# Reading a nanobody's interface with a DUF4180 protein

The starting design is a 122-residue nanobody, modelled against a largely helical face of a bacterial DUF4180 domain-containing protein.

Target sequence: MPDHPAPATPMPGVLLCEADGPPVRTERDALDLIGDAWYHRAHFVAIPAGRLHEDFWRLSTRVAGEIIQKFANYRIKVAVIGDISEYVASSGALRDWVREANRGDELWFLPDLEALRARLTDEPAATNL

Starting nanobody: EVQVVESGGGLVQPGGSLRLSCAASGFILSFSSVLIGWYRQAPGNQHERVAIIFSDGDTYYPDSVKGRFTISRDNAKNTGYLQMNSLKSEDTAVYYCATAERLSWRESGSYWGQGTQVTVSS

Predicted structure:
């Protein structure tokens, strides 16, 4: 078996995506990750912010909406992990969307994996896990 | 219990074709609701996913096989298929059918067959 890098915190049912994998831009890119989640019996996918294509952060491209809807169709919740402050500072629409998403239970934008672990521990009903 | 059985492997010349079959049964929900995938492993390599077909008919292929391989399903026969065309020597591997079902966020399963050998040799 290949060596498995240890996550910063263990999170059952969460697929931790590699930071240096291919960019996620299209619905086909999402289906690759969704398949991994199903085969690993995960219901949450943690995607490093740097894995998302730059078009994701421009809401007018509709990339973000299409990607997130594909995950939702297959009952996979998403956490985007990393520093997105520059994107949010340059777009009020993105800032508003991130704020609304973080109030829900299907898509979260969080600074690091520890924040994700804390959120899953503090809001078990909101995650529906 | 869930059973997954592959068939259709064999020896073929480069440029040739093979069709693999995956007969699967015993799922908690139904065959029509499961994810069907094909994985392959050559000696000394890790498993590589070569195709997935989702319950709604969406498919995924990696670049290494896109345009050459086609995954399909016949829900009436509880069977998935992988049509492999324009075969190359680098396609030589043991091919595994893998299935997955999800009943809820806590109840899911994945099931693999025993594998079928595909050898592409001139």
């Amino acid at each position: 078996m290949p060596d498995h890098p240890a996550p910063a915190t263990p999170m059952p049912g969460v697929l931790l995506c590699e930071a240096d994998g291919p960019p996620v831009r299209t619905e086909r890119d999402a289906l690759d990750l969704i398949g991994d989640a199903w085969y690993h019996r995960a219901h949450f996918v943690a995607i490093p912010a740097g894995r998302l294509h730059e078009d994701f952060w421009r809401l007018s491209t509709r990339v973000a909406g299409e990607i997130i809807q594909k995950f939702a169709n297959y009952r996979i919740k998403v956490a985007v992990i990393g520093d997105i402050s520059e994107y949010v500072a340059s777009s009020g629409a993105l800032r508003d969307w991130v704020r609304e998403a973080n109030r829900g239970d299907e898509l979260w934008f969080l600074p690091d994996l520890e924040a994700l672990r804390a959120r899953l521990t503090d809001e078990p009903a909101a995650t529906n896990l | 219990e869930v059973q997954v059985v592959e068939s259709g492997g064999g020896l073929v010349q480069p440029g040739g074709s093979l069709r693999l079959s995956c007969a699967a049964s015993g799922f908690i929900l139904s065959f029509s609701s499961v994810l069907i995938g094909w994985y392959r492993q050559a000696p000394g390599n890790q498993h590589e996913r070569v195709a997935i077909i989702f319950s709604d008919g969406d498919t995924y292929y990696p670049d290494s096989v896109k345009g050459r391989f086609t995954i399909s399903r016949d829900n009436a026969k509880n069977t998935g298929y992988l049509q492999m065309n324009s075969l190359k020597s680098e396609d030589t591997a043991v091919y595994y059918c893998a299935t997955a079902e999800r009943l809820s966020w806590r109840e899911s399963g994945s099931y693999w067959g025993q594998g079928t050998q595909v050898t592409v040799s001139s």

Nothing here comes from experiment: all structures and binding effects are computational predictions. Numbering runs sequentially along each chain and follows no antibody scheme.

The binder's CDR1 and CDR3 loops gather around target W38 and Y39, with CDR3 extending to target R41, A42 and H43. CDR2 meets target R28, L31, I34, K70 and Y74, while binder framework residue R49 forms salt bridges with target D32 and D36. Each mutant is made from, and compared with, the best design so far, called the reference.

## R to K at position 102

Problem: Evaluate R to K at position 102: better binder, worse binder, or equivalent?

Solution: Equivalent, by prediction. In CDR3, R102 rests on target W38 and hydrogen-bonds to the backbone of target A42. Lysine, also long and positive, keeps both interactions and adds contacts with target R75 and I76, so it seems able to do the same job.

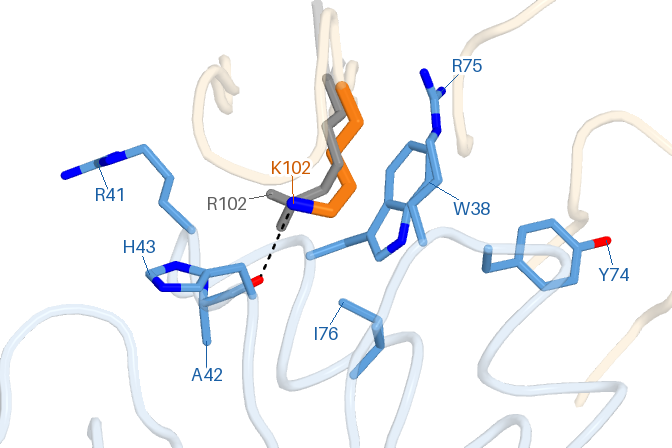
R to K at position 102 near target W38, A42 and R75, with the old side chain gray, the new one orange and target residues blue. Only one of the repeated predictions is pictured each time, with dashes for its possible hydrogen bonds; only those that persist from model to model count as bonds in the text.

## S to T at position 108

Problem: Briefly, what does S to T at position 108 do to binding?

Solution: It has essentially no predicted effect. S108 in CDR3 touches target R41 and bonds to it through its own backbone. Threonine, larger by a methyl group, reaches target W38 too, while binder S110 now supplies a backbone bond to R41.

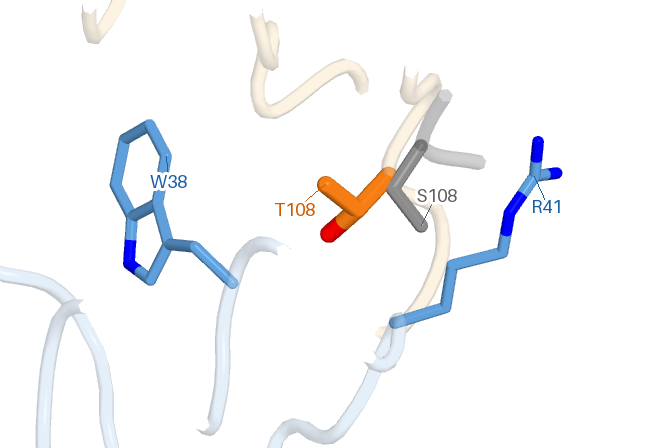
S to T at position 108, with target W38 and R41.

## W to R at position 105

Problem: With W to R at position 105, would the binder lose grip?

Solution: No, its predicted grip stays about the same. W105 in CDR3 lies against target H43 and N128, with a backbone hydrogen bond to H43. Arginine loses that bond and touches target H43, K77 and L129, tolerating the nearby positive charge of K77.

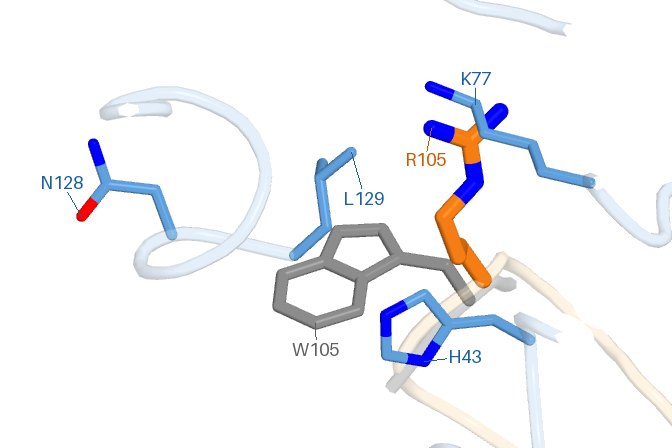
W to R at position 105, with target H43, K77, N128 and L129.

## R to L at position 102

Problem: Is R to L at position 102 better, worse, or equivalent?

Solution: Far worse, by prediction. The mutant cannot be placed reliably on the target, so its contacts are unknown. Leucine's side chain cannot replace arginine's hydrogen bond to the target backbone, which may contribute.

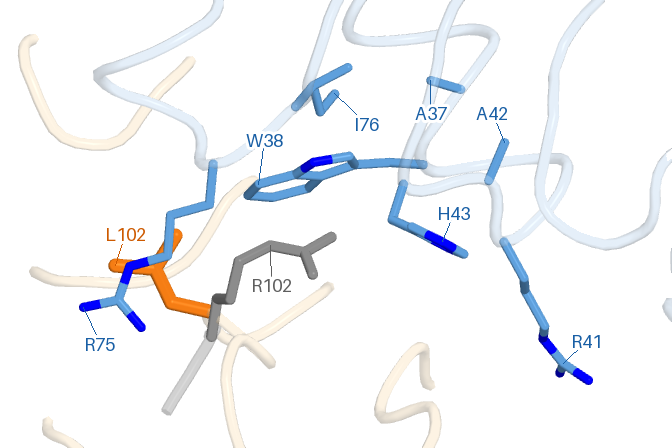
R to L at position 102, with target W38, A42 and R75.

## W to D at position 105

Problem: In brief, how does W to D at position 105 affect binding?

Solution: Predicted binding hardly changes. Aspartate trades tryptophan's contacts with target H43 and N128 for a salt bridge to target K77. Aromatic, positive and negative side chains all fare alike, suggesting a permissive position.

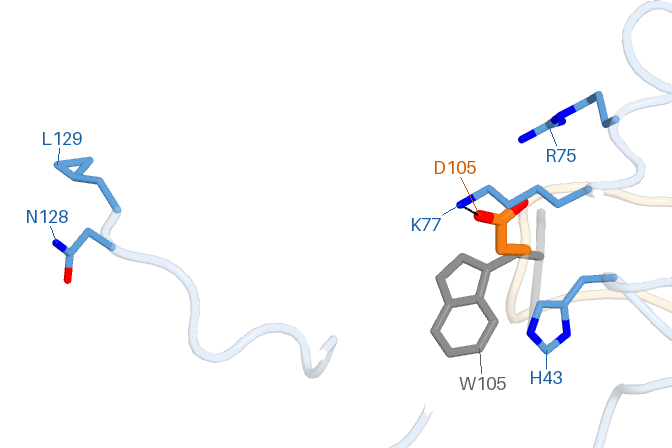
W to D at position 105, with target H43, K77 and N128.

## S to V at position 110

Problem: Would S to V at position 110 loosen the binder's grip?

Solution: No, its predicted grip tightens greatly, and this mutant becomes the reference. S110 in CDR3 touches target Y39 and hydrogen-bonds to its backbone. Valine keeps the packing without the bond, and binder L35 loses contact with that tyrosine. A branched, nonpolar side chain probably suits the aromatic ring better than a hydroxyl, which is costly to remove from water.

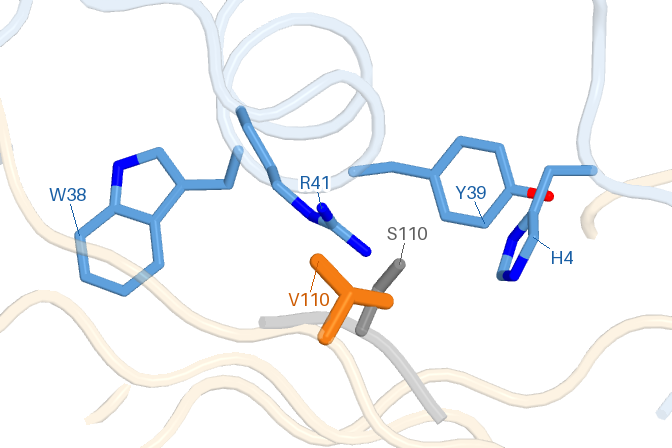
S to V at position 110, with target W38, Y39 and R41.

## R to L at position 102, alongside V110

Problem: Evaluate R to L at position 102 with V110 present: better, worse, or equivalent?

Solution: A worse binder, as computed. In this reference, R102 contacts target W38 and R75 and bonds to the backbone of target A42. Leucine touches target W38, H43 and R75, and its backbone bonds to R75, but the A42 bond disappears. Packing apparently cannot replace a charged hydrogen-bond donor.

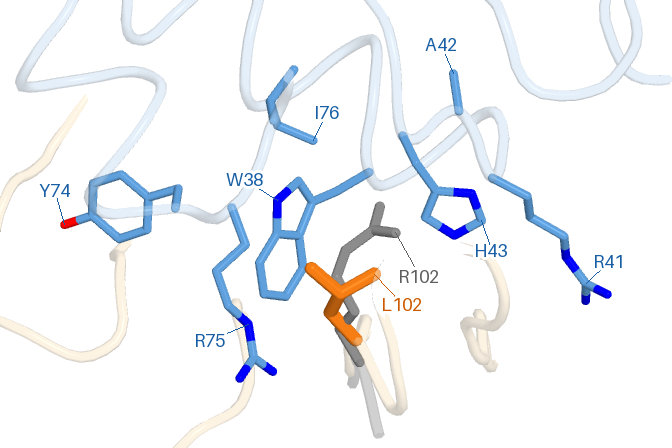
R to L at position 102, with target W38, A42, H43 and R75.

## F to E at position 54

Problem: Briefly, what does F to E at position 54 mean for binding?

Solution: It severely impairs predicted binding. F54 in CDR2 sits on a hydrophobic patch formed by target L31, I34 and Y74. No dependable pose emerges for the mutant, but glutamate would presumably remove the ring's packing and bring a charge onto a nonpolar surface.

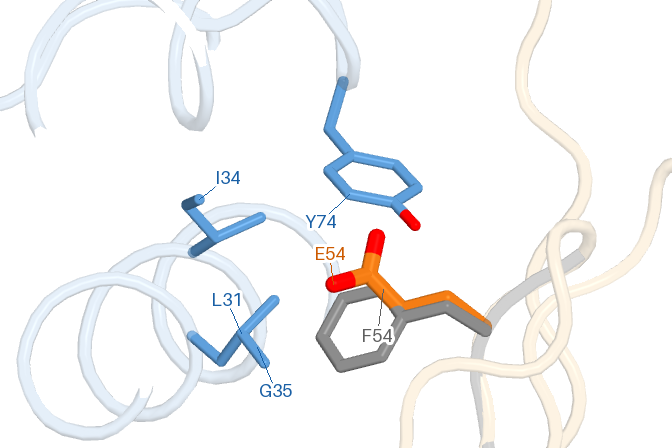
F to E at position 54, overlaid on the reference pose, with target L31, I34 and Y74.

## A to Y at position 100

Problem: If A to Y at position 100 were made, would the grip weaken?

Solution: No, the modelled grip is about the same. A100 in CDR3 touches target W38, and tyrosine also reaches target Y39. Elsewhere, binder D56 gains a salt bridge to target K70 while binder D63 loses its bridge to target R28, so gains and losses may cancel.

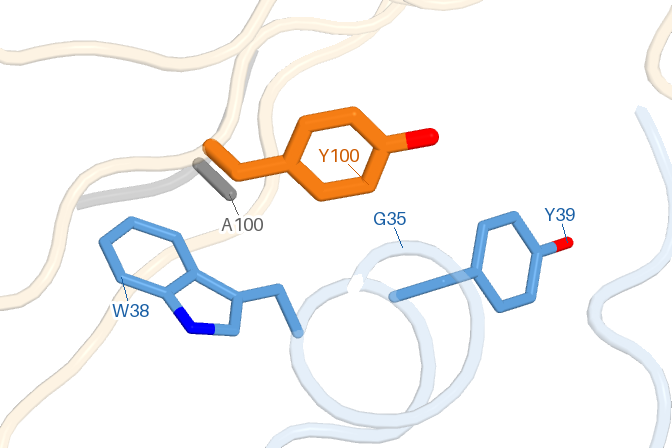
A to Y at position 100, with target G35, W38 and Y39.

## D to Y at position 58

Problem: Does D to Y at position 58 give a better, worse, or equivalent binder?

Solution: A far worse one, by prediction. D58 in CDR2 lies against target L31 and forms a salt bridge with target K70. Tyrosine only grazes target E27, K70 and Y74. The likely cost is a lost charge pair with little packing in return.

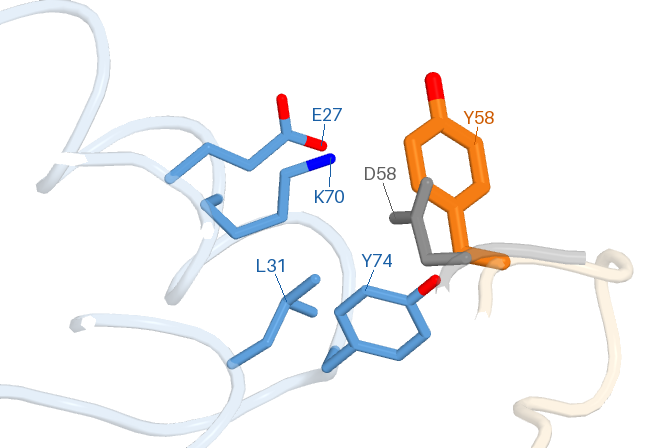
D to Y at position 58, with target E27, L31, K70 and Y74.

## R to G at position 102

Problem: In short, how does binding respond to R to G at position 102?

Solution: It is predicted to suffer greatly, and the mutant's placement is too uncertain to read contacts. Glycine removes the side chain that meets target W38, A42 and R75, and may also make CDR3 floppier.

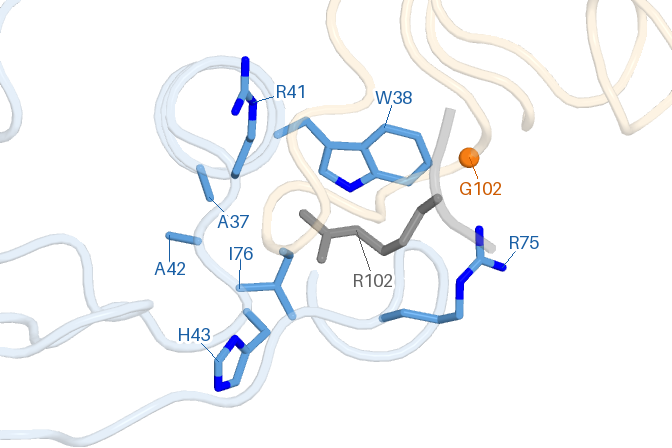
R to G at position 102, overlaid on the reference pose, with target W38, A42 and R75.

## D to G at position 56

Problem: Would D to G at position 56 cost the binder grip?

Solution: No, its predicted grip tightens, and G56 joins V110 in the reference. D56 in CDR2 hydrogen-bonds to target Y74, which glycine scarcely reaches. However, binder F54 now meets target G35, binder D58 meets target Y74, and binder L35 regains target Y39. Glycine may let its neighbours settle closer.

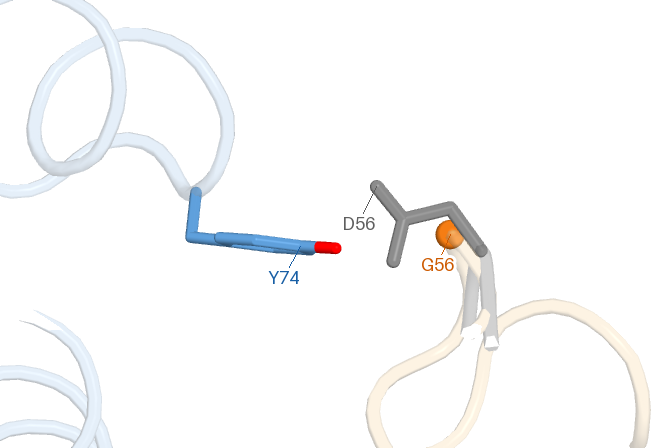
D to G at position 56, with target Y74.

## D to W at position 58

Problem: Evaluate D to W at position 58: better, worse, or equivalent?

Solution: Far worse, as modelled. Tryptophan keeps contact with target L31 but loses aspartate's salt bridge to target K70 and hydrogen bond to target Y74. Binder contacts with target R28 also fall away. Both aromatic replacements fare badly, suggesting a need for negative charge, small size, or both.

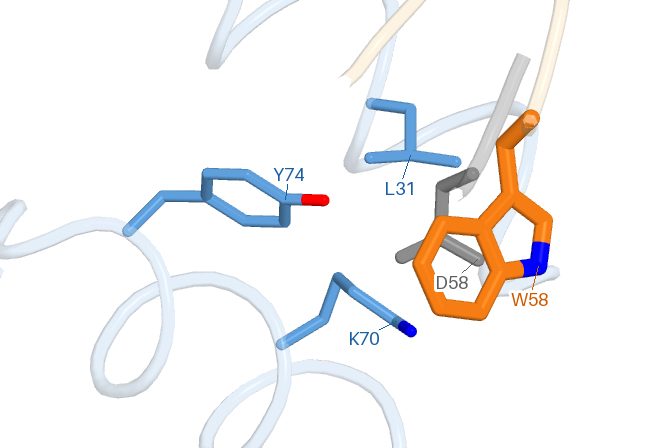
D to W at position 58, with target L31, K70 and Y74.

## S to I at position 108

Problem: Briefly, what does S to I at position 108 do to binding?

Solution: It improves predicted binding, and I108 enters the reference. Serine here only brushes target R41, whereas isoleucine rests on target W38. Binder A100 also gains contact with W38 and binder I52 with target G35, although binder R102 loses its bond to target A42. Since threonine reaches W38 without benefit in the starting design, isoleucine's larger nonpolar surface may be what matters, though the backgrounds differ.

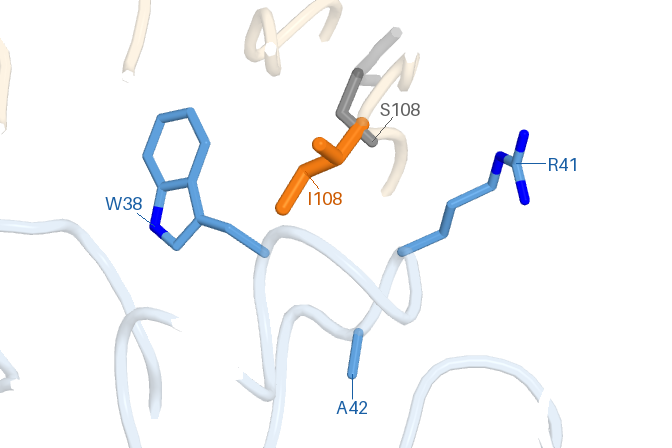
S to I at position 108, with target W38, R41 and A42.

## A to L at position 100

Problem: With A to L at position 100, would the grip slacken?

Solution: No, it is expected to stay about the same. Leucine touches target W38 and Y39, as alanine now does. Binder W112 gains contact with target Y39, while binder L35 and G37 lose their backbone bonds to it. As with tyrosine, extra bulk seems to fit without helping.

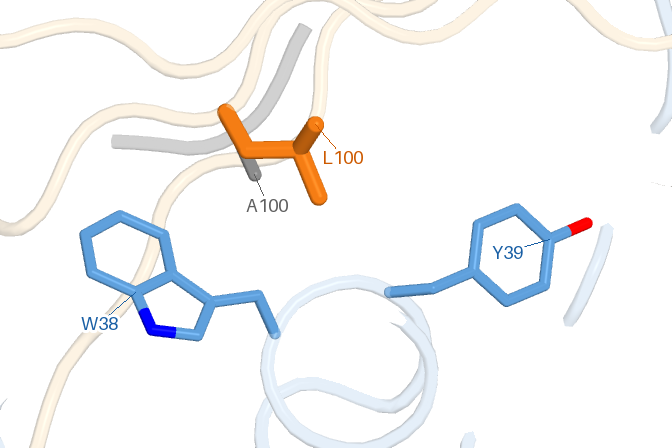
A to L at position 100, with target W38 and Y39.

## Y to V at position 60

Problem: Is Y to V at position 60 better, worse, or equivalent?

Solution: Equivalent, by prediction. Y60 in CDR2 leans on target R28 and D32, while valine meets target L31 instead. Binder Y61 and D63 also lose their links to R28, which suggests that this part of the interface can rearrange cheaply.

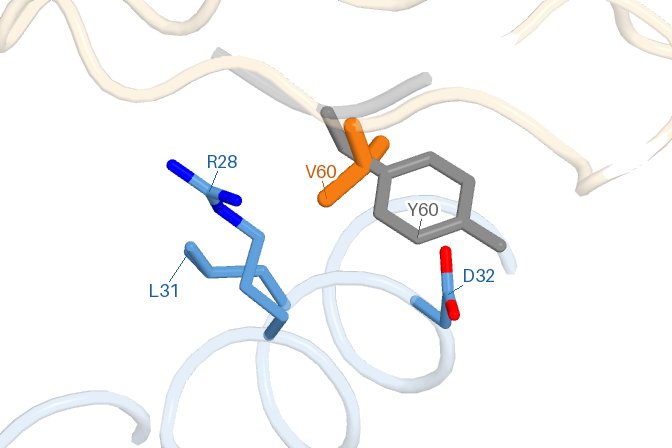
Y to V at position 60, with target R28, L31 and D32.

## S to M at position 55

Problem: In brief, how does S to M at position 55 affect binding?

Solution: There is no appreciable predicted effect. S55 in CDR2 just skims target Y74, while methionine lies against both Y74 and target W38. Binder H47 loses contact with target H4. The contacts do not clearly explain why the added packing brings no gain.

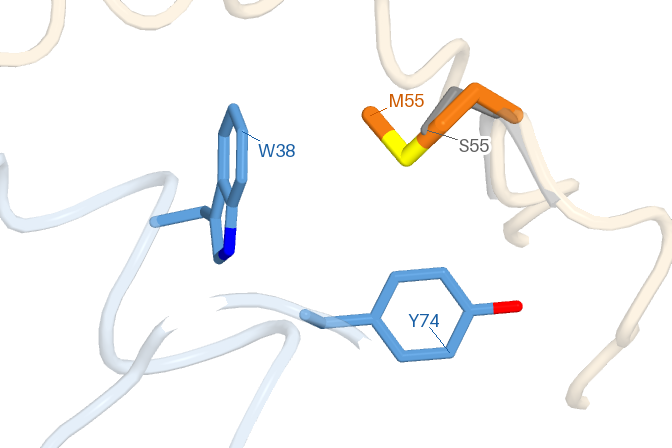
S to M at position 55, with target W38 and Y74.

## What this target asks of a binder

The best design combines S to V at position 110, D to G at position 56 and S to I at position 108. It is predicted to bind far better than the start, and its interface is modelled with confidence.

Final sequence: EVQVVESGGGLVQPGGSLRLSCAASGFILSFSSVLIGWYRQAPGNQHERVAIIFSGGDTYYPDSVKGRFTISRDNAKNTGYLQMNSLKSEDTAVYYCATAERLSWREIGVYWGQGTQVTVSS

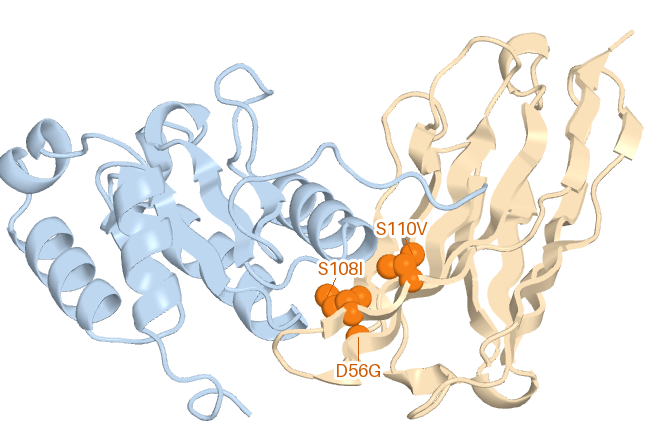
The final complex, with the target pale blue, the binder pale orange and side chains that differ from the start as orange spheres.

The predictions favor branched, nonpolar side chains against the target's aromatic pair: binder I108 on target W38 and binder V110 on target Y39. At binder position 102 they favor a long, positive residue, arginine or lysine, able to hydrogen-bond to the target backbone.

In CDR2 they favor F54 on the patch of target L31, I34 and Y74, glycine at 56, and the small, acidic D58 beside target K70. Binder R49 pairs with target D32 and D36 in the final design too, though no mutant tests its importance.

Binder positions 55, 60, 100 and 105 accept the mutations tried without predicted gain. The changes to avoid, by these predictions, are glutamate at 54, bulky aromatics at 58, and leucine or glycine at 102.